The site on this Staphylococcus YlbF family regulator poses a mixed chemical problem: its helices expose aromatic and aliphatic side chains, with lysines and an acidic loop close by. A binder has to cover the greasy surface while accommodating the charges around it.

Target sequence: MSQSVIDAIKVKLYDLNDDMKAALSELNQNKQLVINGPDHQLIKRGFDISYYQGQKQAIDTIHSLVEQIDVEEDLVQRYRTFVQEEKQLYKNNLSEFKNMDEPKQDFNEFIALYYKLKGTQTILTVIDTIMNEHY

Starting 94-residue minibinder: SLKREIRRFIKDVVRDIRRNPGLSKEEIAEFVRDSYKKHFPDSDVKLLGSFYNPSRNILTIVLIFYDPDEDNLLSVVREINLDDLYDYDSNIYD

Every structure and effect described here comes from computer prediction, and none has been confirmed by experiment.

The starting binder lays its strands against the target. Its Lys46, Ile64, Tyr66 and Leu73 gather around target Phe97, its Leu48 meets Phe47 and Phe107, and its Phe51 rests on Asp39 and Ile43. Each design is compared with the running best, initially this starting sequence.

The first design puts proline in place of Asp44 and aspartate in place of Asn72, both in binder loops, and predicted affinity decreases sharply. Position 44 grazes target Phe97 either way, while Asp72 hydrogen-bonds to target Tyr114, which Asn72 only brushed. These contacts do not explain the loss. Proline may strain its loop, or a charge may be unwelcome at 72.

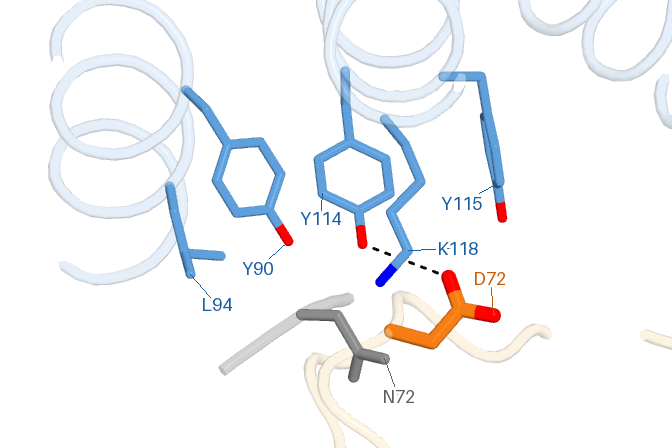
Aspartate in place of Asn72 near target Tyr90, Tyr114 and Lys118, with the old side chain gray, the new one orange and target residues blue. In every panel, a dashed line is a polar contact in that particular model; the text follows the consensus of the predictions, so the two can differ.

Valine in place of loop residue Arg56, with threonine in place of Glu79 on the third strand, is predicted to impair binding. Position 56 has no lasting contact before or after. Glu79 skims target Pro38 and His40, and the shorter threonine reaches only His40, a small difference that cannot settle which replacement is responsible.

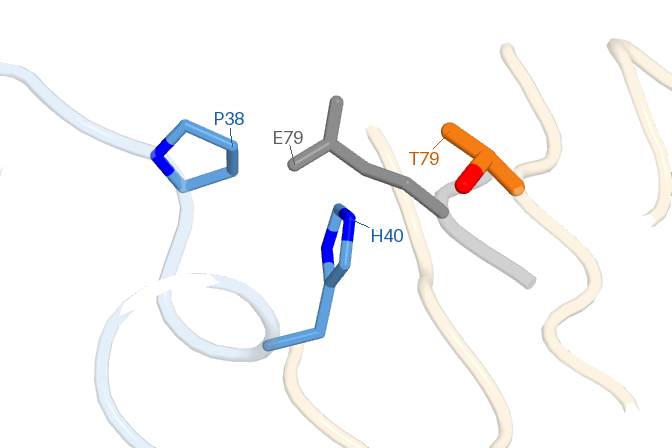
Threonine in place of Glu79, with target Pro38 and His40.

Phenylalanine in place of the binder's Tyr93 is predicted to be harmless. Neither ring makes steady contact from this loop, so the missing hydroxyl has no target partner to lose.

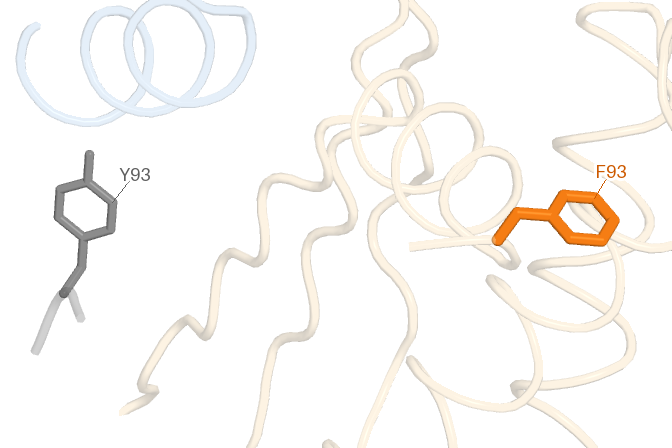
Phenylalanine in place of Tyr93, with the old binder laid onto the new pose and no target residue close enough to draw.

With asparagine in place of Asp44, predicted affinity is essentially unchanged. Both just touch target Phe97, suggesting that the negative charge here matters little.

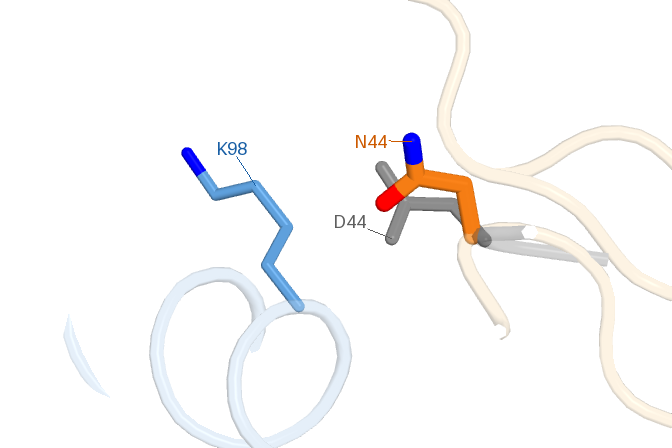
Asparagine in place of Asp44, near target Lys98.

Tryptophan in place of Leu73, on the third strand, is predicted to be very harmful. Leucine nestles against target Leu94, Phe97 and Tyr114, and its backbone hydrogen-bonds to Tyr114. The variant cannot be placed reliably on the target, plausibly because the indole is too large for that space.

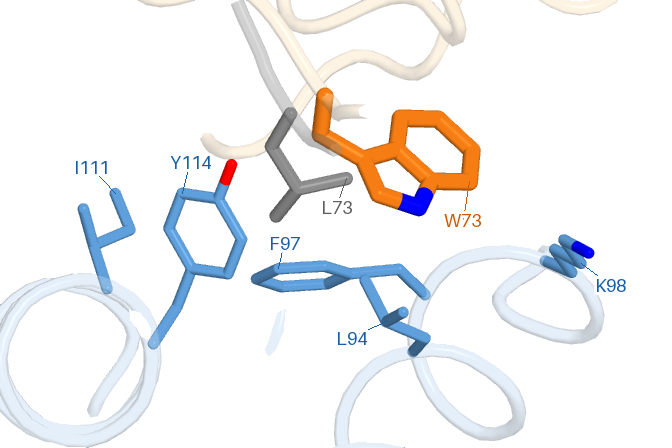
Tryptophan in place of Leu73, among target Leu94, Phe97, Ile111 and Tyr114.

A design with valine in place of Lys46 and glutamate in place of Tyr52, both on the first strand, is expected to be a much weaker binder. Its binding geometry is uncertain. Lys46 lies along target Phe97, Met100, Pro103 and Phe107 and hydrogen-bonds to the Met100 backbone, whereas valine has neither the reach nor the amine. That is a likely cause, although Tyr52, which has no steady target contact, could matter to the fold.

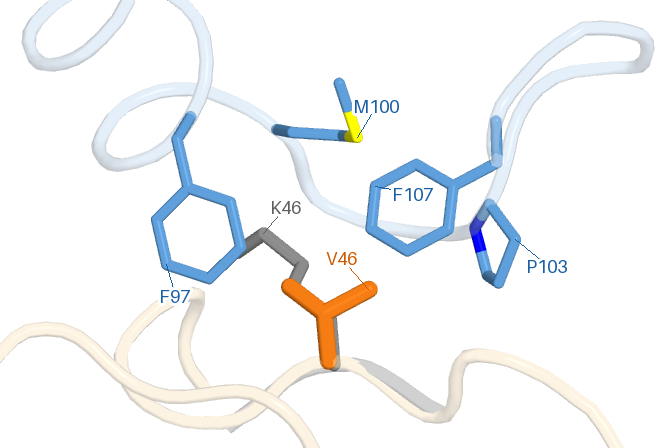
Valine in place of Lys46, with target Phe97, Met100, Pro103 and Phe107.

Leucine in place of Tyr66 on the second strand, together with glutamine in place of Asn72, is predicted to improve binding. Leu66 keeps the tyrosine's contacts with target Leu94, Phe97 and Lys98, perhaps fitting more comfortably. The longer Gln72 hydrogen-bonds to target Lys118, which asparagine only grazed. Either could be responsible, and both carry forward in the new running best.

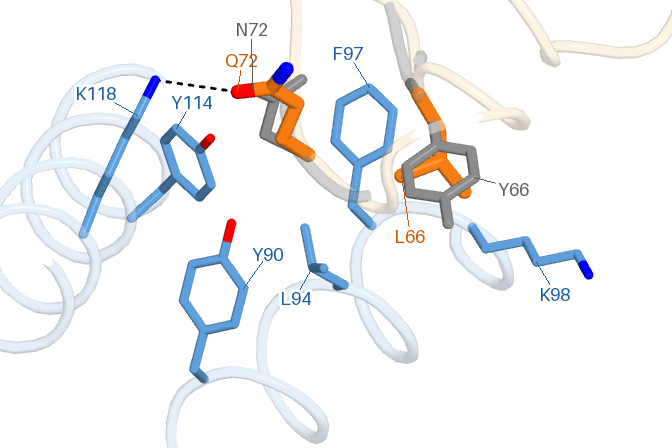
Leucine in place of Tyr66 and glutamine in place of Asn72, with target Tyr90, Leu94, Phe97, Lys98, Tyr114 and Lys118.

With tyrosine in place of the binder's loop residue Ser43, predicted affinity increases. Serine touches target Asp101 and hydrogen-bonds to its backbone. Tyrosine gives up that bond but lies against both Asp101 and Glu102, so broader coverage of the acidic loop probably pays. Elsewhere, binder Lys25 gains a salt bridge to target Asp39. Tyr43 joins the running best.

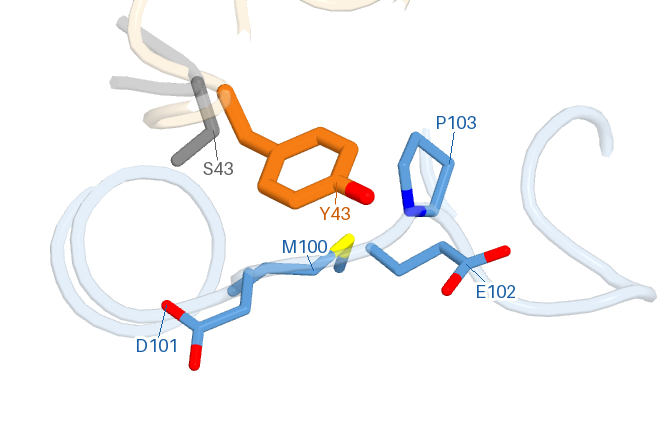
Tyrosine in place of Ser43, beside the target loop from Met100 to Pro103.

On this background, phenylalanine in place of Tyr93 is predicted to be neutral. The ring now brushes target Tyr115, apparently too lightly to matter, and the replacement is not kept.

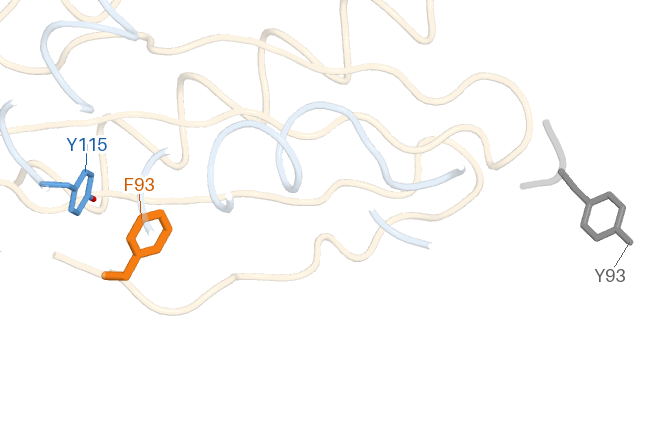
Phenylalanine in place of Tyr93 near target Tyr115, with the old binder laid onto the new pose.

Combining phenylalanine in place of Tyr93 with glutamine in place of Glu30, in the binder's second helix, leaves predicted affinity about level. Neither position holds a steady target contact, before or after.

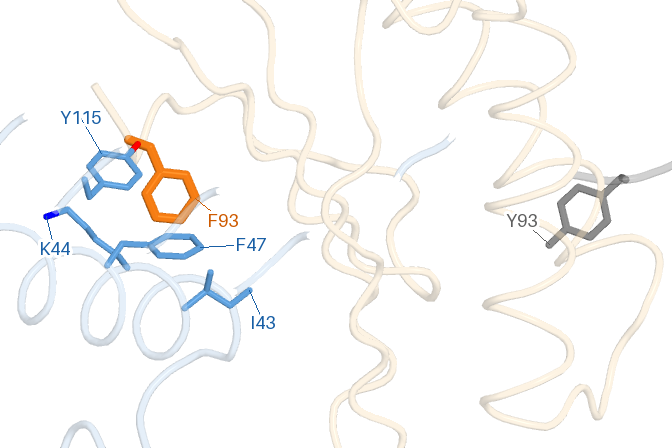
Phenylalanine in place of Tyr93, with target Ile43, Lys44, Phe47 and Tyr115, and the old binder laid onto the new pose.

Isoleucine in place of Gln72 is predicted to impair binding severely. In the running best, glutamine sits lightly against target Tyr90, Leu94, Tyr114 and Lys118, so its earlier hydrogen bond is not a constant feature. The isoleucine variant has no dependable binding arrangement. A branched hydrocarbon may suit neither the loop's shape nor the polar groups nearby.

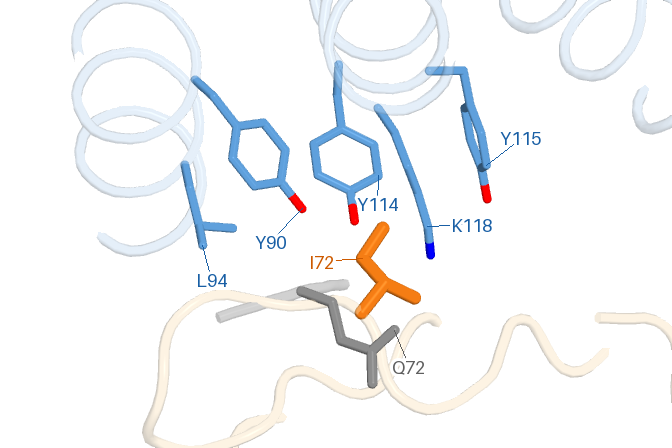
Isoleucine in place of Gln72, with target Tyr90, Leu94, Tyr114 and Lys118.

Arginine in place of Lys37 in the second helix, plus glutamate in place of Leu73, gives a large decrease in predicted affinity. Again the binder's placement is uncertain. Lys37 forms a salt bridge with target Glu102, which arginine could in principle preserve. The stronger suspect is therefore Glu73, which brings a charge to leucine's hydrophobic seat, though the pair does not prove it.

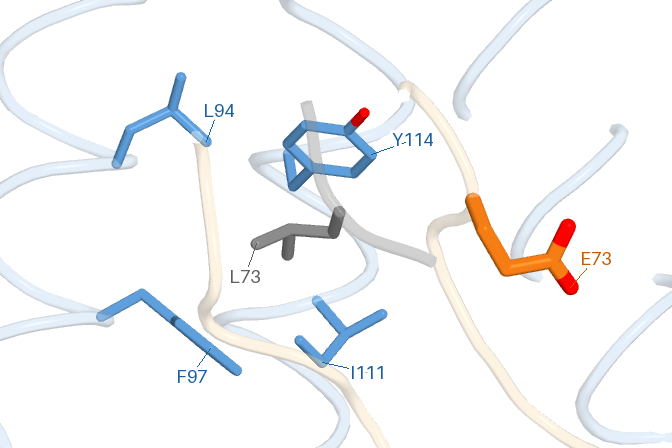
Glutamate in place of Leu73, laid onto the earlier design's pose beside target Leu94, Phe97, Ile111 and Tyr114.

Histidine in place of Asn91, in the third helix, is predicted to be harmless. Neither residue engages the target, and a contact gained between binder Val77 and target His40 brings no evident benefit.

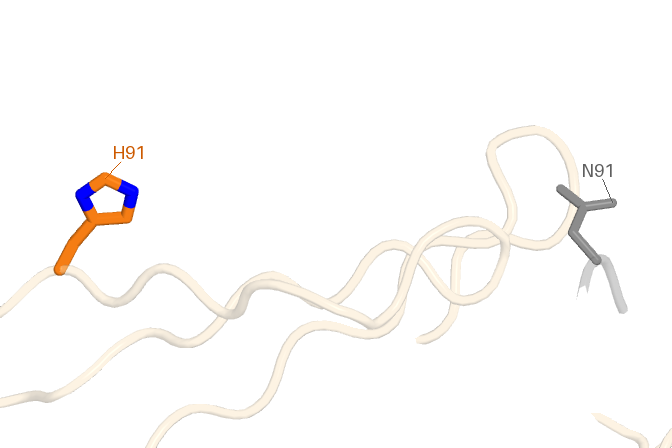
Histidine in place of Asn91, with the old binder laid onto the new pose and no target residue within drawing range.

Lysine in place of Arg56 makes no appreciable difference to predicted binding. The positive charge is conserved, and this loop position stays clear of the target.

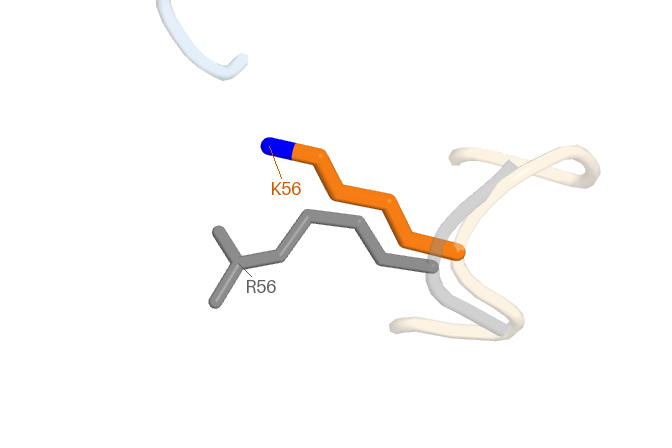
Lysine in place of Arg56, with no target residue near enough to show.

A design with asparagine in place of both Asp44 and Gln72 is expected to bind about as well as the running best. Position 44 makes no steady contact, while Asn72 hydrogen-bonds to target Tyr90 and Lys118. Binder Lys25 loses its salt bridge and Leu66 loses touch with target Leu94, so gains and losses may cancel. Either amide seems acceptable at 72, and the running best keeps glutamine.

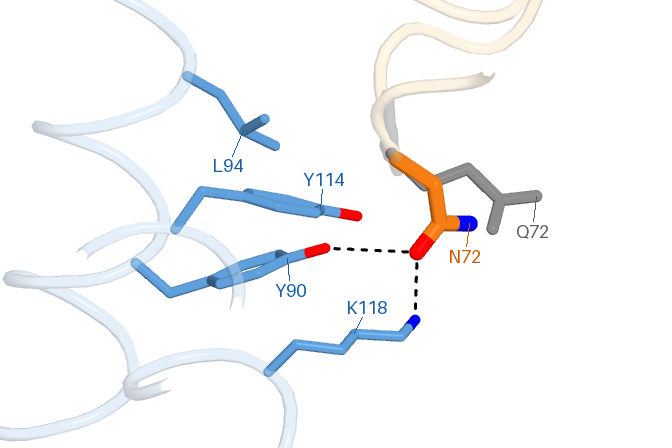
Asparagine in place of Gln72, with target Tyr90, Leu94, Tyr114 and Lys118.

Leucine in place of Gln72, with glutamine in place of Glu79, is predicted to be harmful. Leu72 no longer reaches target Lys118. Gln79 rests against target Pro38 and His40 and hydrogen-bonds to the latter, and binder Val77 also meets His40, but Phe51 loses that contact and the Lys25 salt bridge disappears. Removing the amide at 72 is a plausible cause, given the isoleucine result, but is not isolated here.

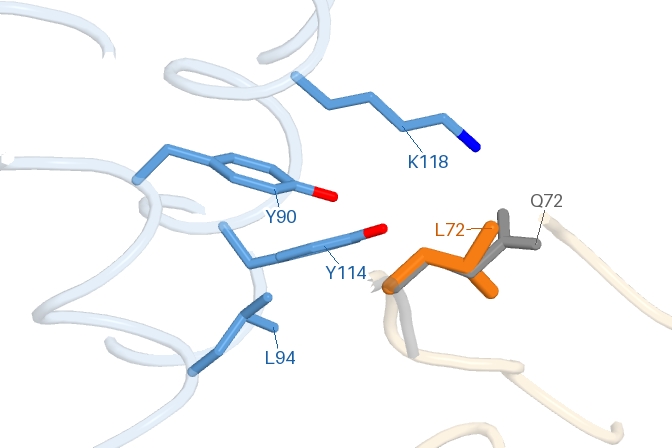
Leucine in place of Gln72, near target Tyr90, Leu94, Tyr114 and Lys118.

Serine in place of Leu47, on the first strand, is expected to make a weaker binder. Both residues only skim target Pro103 and Phe107, so the effect is probably indirect, with leucine supporting the binder's own structure. Binder Tyr43 comes off the acidic loop and Lys25 loses its salt bridge. New contacts from binder Ser75 to target Tyr115, and from Val77 and Glu79 to His40, evidently do not compensate.

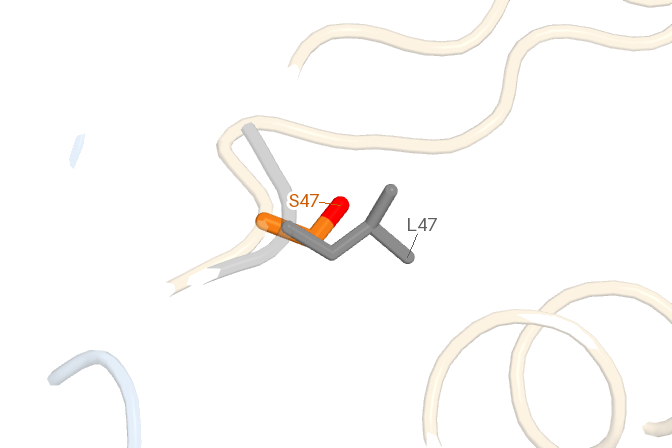
Serine in place of Leu47, with no target residue close enough to draw.

The best design overall carries tyrosine in place of Ser43, leucine in place of Tyr66 and glutamine in place of Asn72. It is predicted to bind far more strongly than the start, with a confidently modelled interface.

Final sequence: SLKREIRRFIKDVVRDIRRNPGLSKEEIAEFVRDSYKKHFPDYDVKLLGSFYNPSRNILTIVLIFLDPDEDQLLSVVREINLDDLYDYDSNIYD

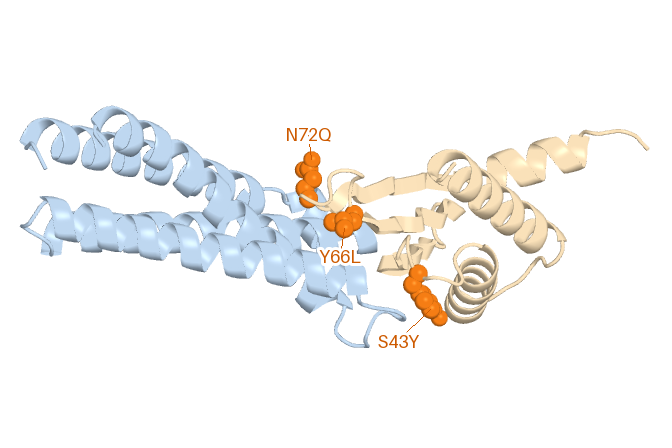
The final complex, with the target pale blue, the binder pale orange and side chains that differ from the start as orange spheres.

The predictions favor a binder that covers target Leu94, Phe97, Ile111 and Tyr114 with medium-sized aliphatic side chains, here Ile64, Leu66 and Leu73. They favor keeping Lys46, whose long chain crosses target Phe97 and Phe107 and which hydrogen-bonds to the target backbone, and keeping leucine at 47. Binder Leu48, Phe51 and Thr60, none of them varied, extend the interface toward target Phe47, Ile43 and His40.

Around that core, the predictions favor tyrosine at binder position 43 against the acidic loop, and a neutral amide at 72 near target Lys118. Binder Lys25, Lys37 and Glu70 pair with target Asp39, Glu102 and Lys98, though their individual worth is untested. The replacements most clearly to avoid are tryptophan at 73, isoleucine at 72 and serine at 47. Glutamate at 73, valine at 46, proline at 44 and aspartate or leucine at 72 are also suspect, but appear only alongside other changes. Modest replacements at peripheral positions such as 30, 91 and 93 offer no predicted gain.